Thioredoxin-2 from Drosophila yakuba is a small redox protein that reduces disulfide bonds in other proteins. The site of interest spans loops and helices around its active-site cysteines, where a tryptophan and other nonpolar residues lie beside an acidic patch.

The target sequence: MVYQIKDKADLNGQLTKASGKLVVLDFFATWCGPCKMISPKLAELSTQYADTVVVLKVDVDECEDIAMEYNISSMPTFVFLKNGVKVEEFAGANAQRLEDVIKANI

The starting binder, a 123-residue nanobody: QLQLVETGGGLVKPGGSLRLSCVVSGFNIIIYIMAWVRQAPGKELEWVSSILAFAGKIYYEDSVKGRFTISTDNAKNTLYLQMSSLKPEDTAVYYCARLKGDSYYDVDGITHWGQGTQVTVSS

Here is the predicted structure of the unmutated complex.
């Protein structure tokens, strides 16, 4: 399921709830064209892998502290976490790479 | 804590040059629309230039095109305005600002700005 993070405390709570699953953090902005283009594919993957994957969206305008903590320098950026540890990160609206990384880490 | 701190203003003769700097803490400037705006004595706030660094988008108000250059040093989280061929009408307090959403030139969209730095162009 796709969930939009409200703040840092919310992110920490969602990461704890996702223990044992692959977490995909999607750093986006509502004005970012490539972010909009990949959103349907991300929603599709979140449904397809719902038992093993949690998708958390982070709006950089609303959660600038989180975006700074993760050193986000391009959008969209996808950060992949397992049990709180980053296993992969890439930027750009690459739907095939998004799916490949998910499959490799579930 | 969010801070935008402008420096580099001063007194300069017409035709001269100045470089303004804005050191930002609290957010990473590369992913936000950053701008220089200015206010001359007795006048309203005027948009000067904007940059969205990660997308390579740069815009200038018509009267400064070819004379001013906006840029960033992303490693230092610093926004610059290189001003050349300065004219008396460029006299103003210059502010570093962050704009909301997809507005590149709307001064009503400023969400954060600094204290300003005075630029005076006089004979």
């Amino acid at each position: 399921m796709v969930y939009q993070i409200k703040d840092k405390a919310d992110l920490n709570g969602q990461l704890t709830k996702a223990s044992g699953k692959l977490v995909v953090l999607d750093f986006f902005a509502t004005w970012c064209g490539p972010c909009k283009m990949i959103s349907p594919k991300l929603a599709e993957l979140s449904t397809q892998y719902a038992d093993t994957v949690v998708v958390l969206k982070v709006d950089v305008d609303e959660c600038e502290d989180i975006a700074m903590e993760y050193n986000i320098s391009s959008m969209p950026t996808f950060v992949f976490l397992k049990n709180g540890v980053k296993v992969e990160e890439f930027a750009g609206a690459n739907a095939q790479r998004l799916e490949d990384v998910i499959k490799a880490n579930i | 804590q969010l801070q935008l701190v402008e420096t580099g203003g001063g007194l300069v003769k017409p035709g001269g040059s100045l470089r303004l700097s804005c050191v930002v803490s609290g957010f990473n400037i590369i992913i936000y629309i950053m701008a220089w705006v200015r206010q001359a004595p007795g006048k309203e706030l005027e948009w000067v230039s904007s940059i969205l660094a990660f997308a390579g988008k740069i815009y200038y108000e018509d009267s400064v095109k070819g004379r001013f250059t906006i840029s960033t040093d992303n490693a230092k989280n610093t926004l610059y305005l290189q001003m050349s061929s300065l004219k008396p009408e460029d006299t103003a307090v210059y502010y570093c600002a962050r704009l909301k959403g997809d507005s590149y030139y709307d001064v009503d969209g400023i969400t954060h700005w600094g204290q300003g730095t005075q630029v005076t162009v006089s004979s």

Every structure and outcome here is computed, and none is measured. Residues are numbered sequentially along each chain, not by an antibody scheme.

All three binding loops reach the target in the starting model. In CDR1, Asn28 and Tyr32 hydrogen bond to the backbones of target Ile72 and Val60, respectively, while Ile31 rests against target Val60, Ile72 and Ser73. Leu52 and Phe54 of CDR2 meet target Trp31, and Arg98 of CDR3 faces the acidic patch.

The first variant changes binder arginine 98 to threonine, which would seem to leave predicted affinity lower. Arg98 forms salt bridges with target Asp61 and Glu64, which a short, neutral threonine cannot do. That is a likely cause, though the variant has no reliable pose to inspect.

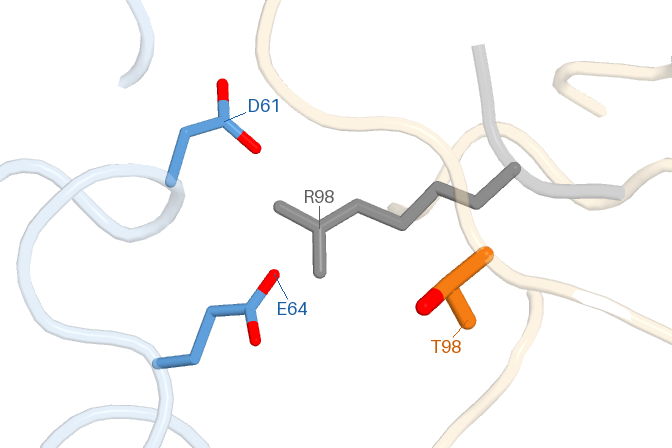
Arginine 98 to threonine near target Asp61 and Glu64, with the old side chain gray, the new one orange and target residues blue. These views use one predicted model apiece and draw its polar contacts as dashes; a bond that most other predictions lack is treated as absent in the text.

Next come phenylalanine 54 to threonine and aspartate 102 to tyrosine, and the computed verdict is worse binding. Binder Phe54 lies against target Trp31, Ser74 and Met75, and Asp102 in CDR3 also touches Trp31. Losing the phenyl ring could uncover that surface, but the new placement is uncertain and either replacement may be responsible.

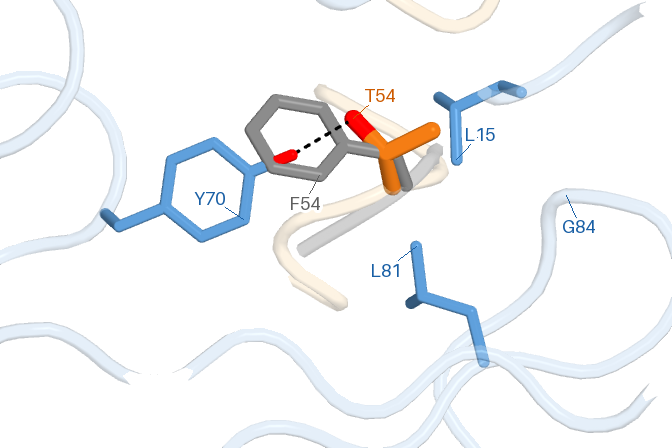
Phenylalanine 54 to threonine, with the old binder laid onto the new pose and target Leu15, Tyr70, Leu81 and Gly84 drawn.

With phenylalanine 27 to histidine in CDR1, the binder's predicted affinity falls. Phe27 only grazes target Glu64 and Met68, and the variant cannot be placed with confidence, so the contacts explain little. The phenylalanine may help shape its own loop.

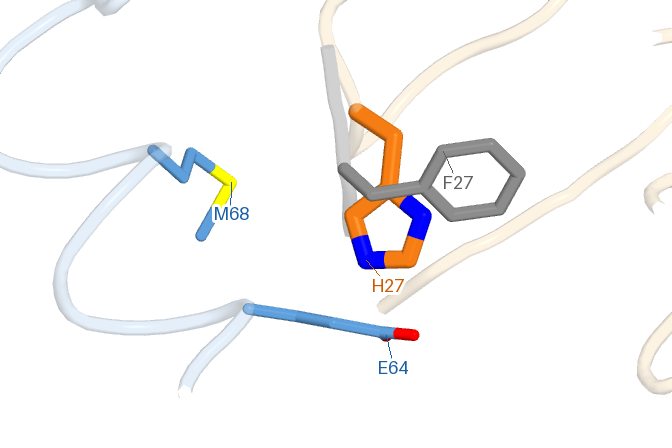
Phenylalanine 27 to histidine, with target Glu64 and Met68.

A variant combining asparagine 28 to arginine with isoleucine 31 to aspartate comes out behind the starting design in modelled affinity. No dependable pose emerges. The first replacement risks the hydrogen bond to target Ile72, while the second puts a charge where binder Ile31 meets nonpolar side chains. Either could be costly.

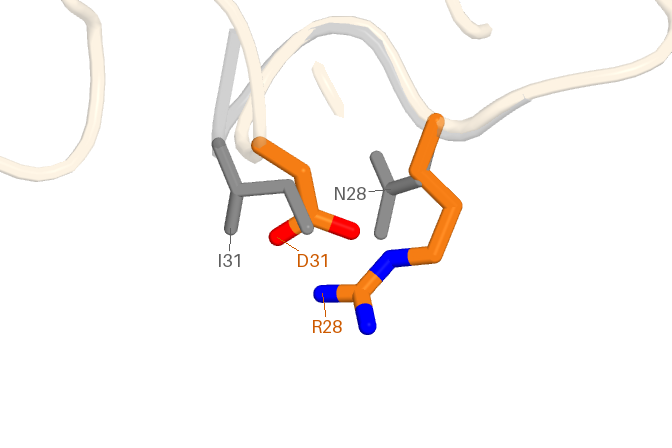
Asparagine 28 to arginine and isoleucine 31 to aspartate, with the old binder laid onto the new pose and no target residue close enough to draw.

Changing isoleucine 30 to glutamate and tyrosine 32 to leucine appears to lower predicted affinity. Binder Ile30 normally leans on target Ser73, and Tyr32 both touches target Val60 and hydrogen bonds to its backbone. A leucine side chain cannot supply that bond, although the variant's own contacts remain unresolved.

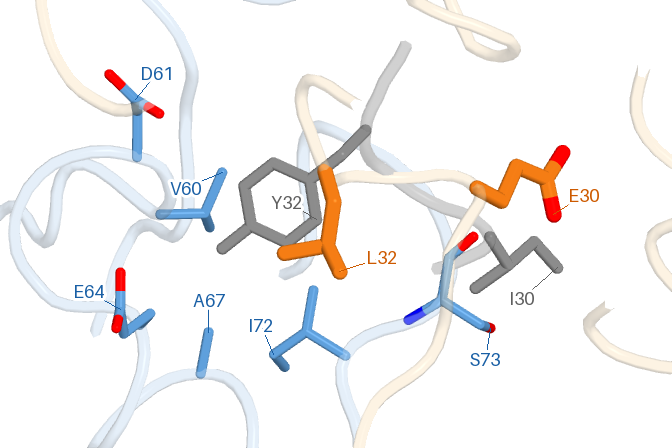
Isoleucine 30 to glutamate and tyrosine 32 to leucine, with target residues including Val60, Asp61 and Ser73.

For isoleucine 30 to asparagine, again with tyrosine 32 to leucine, the prediction is weaker binding. The pose is uncertain here too. Since a neutral residue at position 30 also fails in this pairing, suspicion falls on the shared leucine, though it is never tested alone. The starting design remains the best so far.

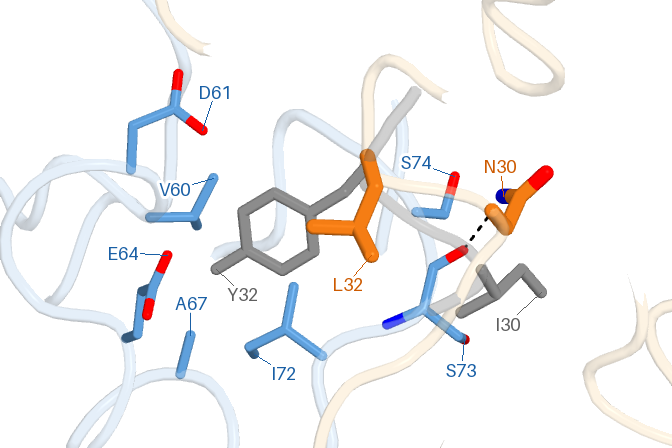
Isoleucine 30 to asparagine and tyrosine 32 to leucine, with target residues including Val60, Ser73 and Ser74.

With tyrosine 32 to arginine and alanine 55 to leucine, expected affinity rises. Binder Arg32 keeps the packing and backbone hydrogen bond at target Val60 and adds salt bridges to Asp61 and Glu64, while binder Arg98 loses its bridge to Asp61. In CDR2, Leu55 reaches target Pro34, a suitable nonpolar partner, where alanine made no lasting contact. Either replacement could account for the gain, and both carry forward.

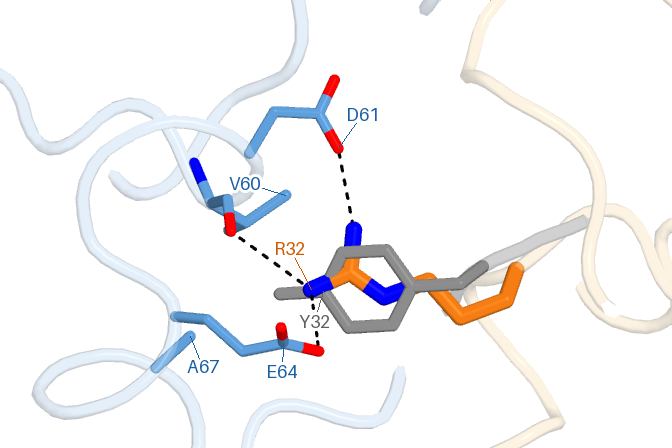
Tyrosine 32 to arginine, with target Val60, Asp61, Glu64 and Ala67.

The isoleucine 30 to glycine variant comes out ahead of the best design so far in predicted affinity. Glycine only brushes target Ser73, where isoleucine sat against it. Elsewhere, binder Asn28 settles against target Ile72 and binder Phe54 against target Cys32, while binder Leu52 loosens its contact with target Trp31. Removing the side chain may let the loops seat differently. Gly30 is kept.

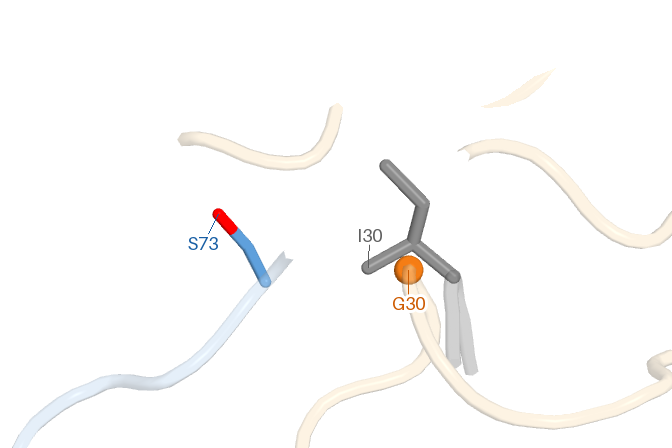
Isoleucine 30 to glycine, beside target Ser73.

It would seem that aspartate 108 to serine, in CDR3, leaves computed affinity slightly higher. Neither residue touches the target consistently, so the contacts do not explain this small gain. Ser108 joins the design.

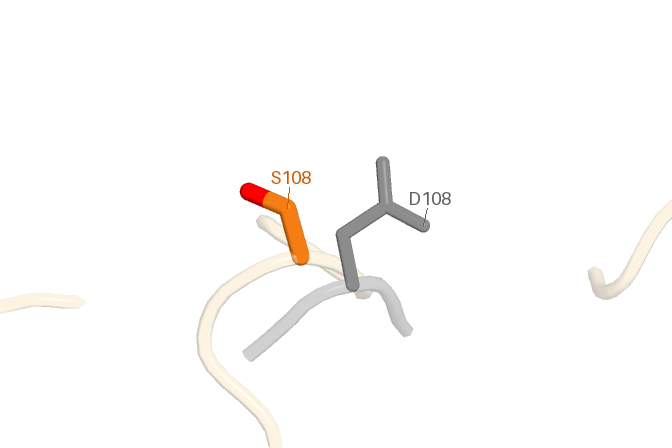
Aspartate 108 to serine, with no target residue near enough to draw.

The verdict on glycine 30 to tyrosine together with glycine 101 to valine is far worse predicted binding. These binder glycines sit at the edge of contact with target Ser73 and Trp31, respectively. Larger side chains might crowd the interface or restrict the backbones of CDR1 and CDR3, but there is no trustworthy pose and the two effects cannot be separated.

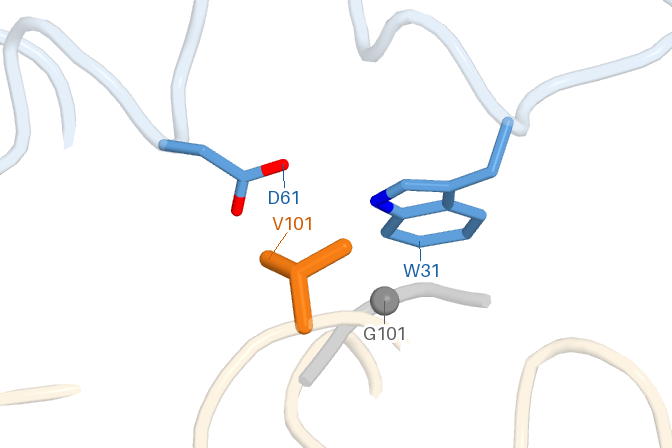
Glycine 101 to valine, with target Trp31 and Asp61.

With asparagine 28 to tyrosine, modelled affinity falls. In the best design so far, binder Asn28 rests on target Ser73. Tyrosine instead lies against target Met68 and Asn71 and hydrogen bonds to the latter, while binder Asp102 picks up contact with target Trp31. The new contacts evidently do not compensate, perhaps because a compact asparagine fits the target loop around Ser73 better.

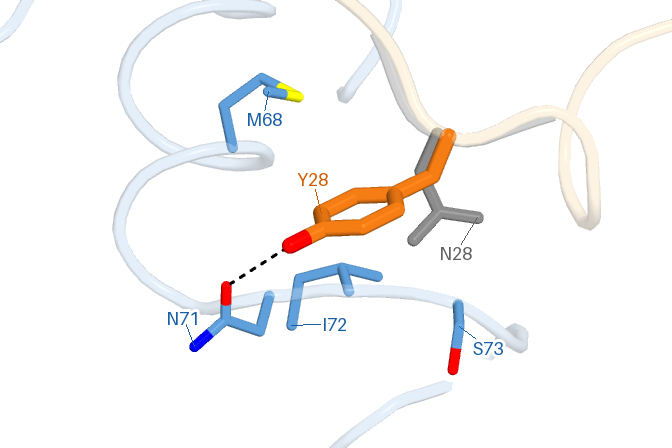
Asparagine 28 to tyrosine, with target Met68, Asn71, Ile72 and Ser73.

Set against the best design so far, a variant with arginine 32 to tyrosine and leucine 52 to isoleucine comes out ahead in predicted affinity. Tyr32 gives up arginine's salt bridges but keeps the interactions with target Val60 and lies against Asp61. Binder Arg98 regains its bridge to Asp61 and presses against target Glu64.

In CDR2, Ile52 sits against target Trp31, which Leu52 hardly reached. Binder Ile33 joins it there, although binder Ile31 loses contact with target Met75. Both replacements are retained, with their separate contributions unclear from this variant alone.

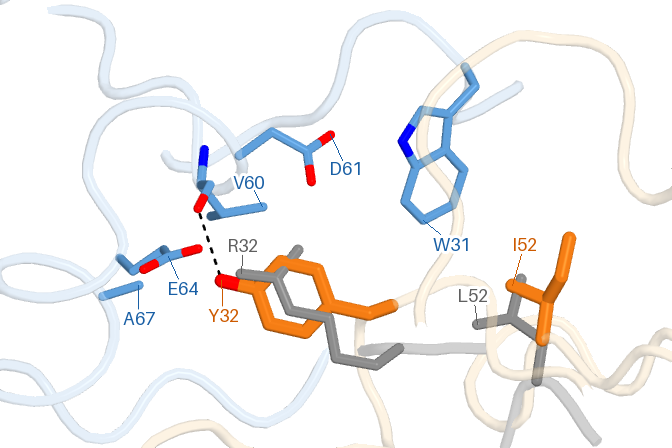
Arginine 32 to tyrosine and leucine 52 to isoleucine, with target Trp31, Val60, Asp61, Glu64 and Ala67.

On its own, tyrosine 32 to arginine now appears to leave predicted affinity lower. Arg32 keeps the hydrogen bond to target Val60 and forms a salt bridge with Asp61, but binder Arg98 loses its own bridge to Asp61 and its packing against Glu64. Binder Ile33 also leaves target Trp31, while binder Asn28 and Ile31 gain contacts with target Ser73 and Met75, respectively.

The two arginines may compete for one acidic patch. This hints that Leu55 drove the earlier gain that included Arg32, though the surrounding sequence has changed since. Tyr32 stays.

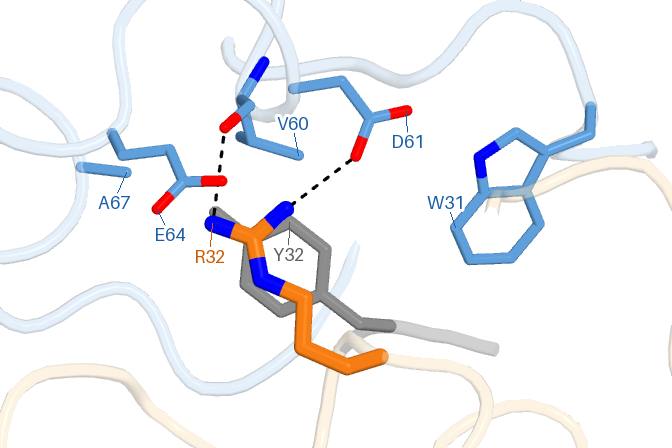
Tyrosine 32 to arginine, with target Trp31, Val60, Asp61, Glu64 and Ala67.

For isoleucine 52 to leucine alone, the computed verdict is much weaker binding. Both isomers touch target Trp31, and binder Asp102 even gains contact there. Yet binder Ile33 loses its packing against target Trp31, as do binder Tyr32 against target Asp61 and binder Phe54 against target Cys32. Isoleucine branches closer to the backbone, and that shape may help the neighbouring residues fit. Ile52 stays.

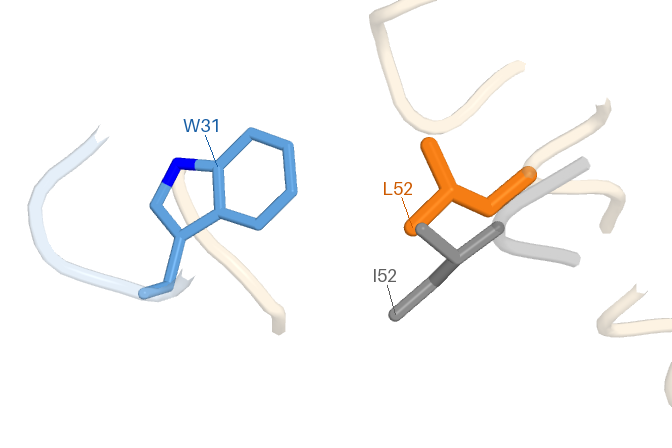
Isoleucine 52 to leucine, beside target Trp31.

The best design overall carries isoleucine 30 to glycine, leucine 52 to isoleucine, alanine 55 to leucine and aspartate 108 to serine. It is predicted to bind far better than the start, with moderate confidence in the modelled interface.

Its sequence: QLQLVETGGGLVKPGGSLRLSCVVSGFNIGIYIMAWVRQAPGKELEWVSSIIAFLGKIYYEDSVKGRFTISTDNAKNTLYLQMSSLKPEDTAVYYCARLKGDSYYDVSGITHWGQGTQVTVSS

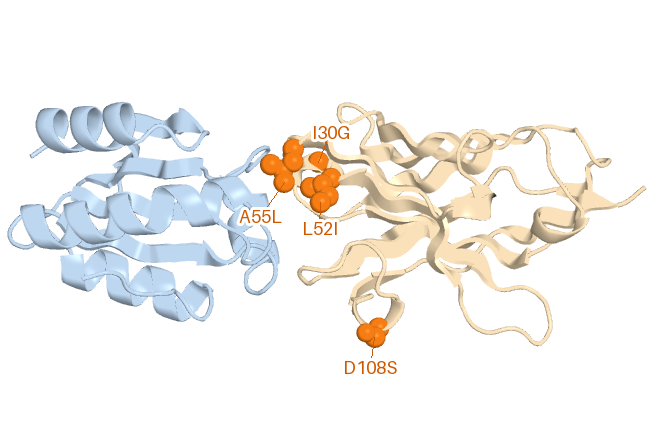
The whole final complex, with the target pale blue, the binder pale orange and the side chains that differ from the start as orange spheres.

The predictions favor a binder that surrounds target Trp31 with nonpolar side chains: Ile33, an aromatic Phe54 and, most clearly, isoleucine over leucine at position 52. Leu55 extends that surface to target Pro34, though its benefit is never isolated. At target Asp61 and Glu64, they favor Arg98 supplying the salt bridges, with binder Lys100 against Asp61 and Tyr32 hydrogen bonding to the nearby Val60 backbone. Along the target loop from Ile72 to Ser74, the preferred binder has a small polar Asn28, a nonpolar Ile31 and glycine at position 30.

The same predictions argue against removing Arg98, adding a second arginine at position 32 when Ile52 is present, or putting histidine at 27 or tyrosine at 28. With less certainty, since the replacements come in pairs, they also disfavor a charge at 31, leucine at 32, loss of the ring at 54 and bulk at 30 or 101. On this target, a new contact seems worth having only if it leaves the neighbouring residues well placed.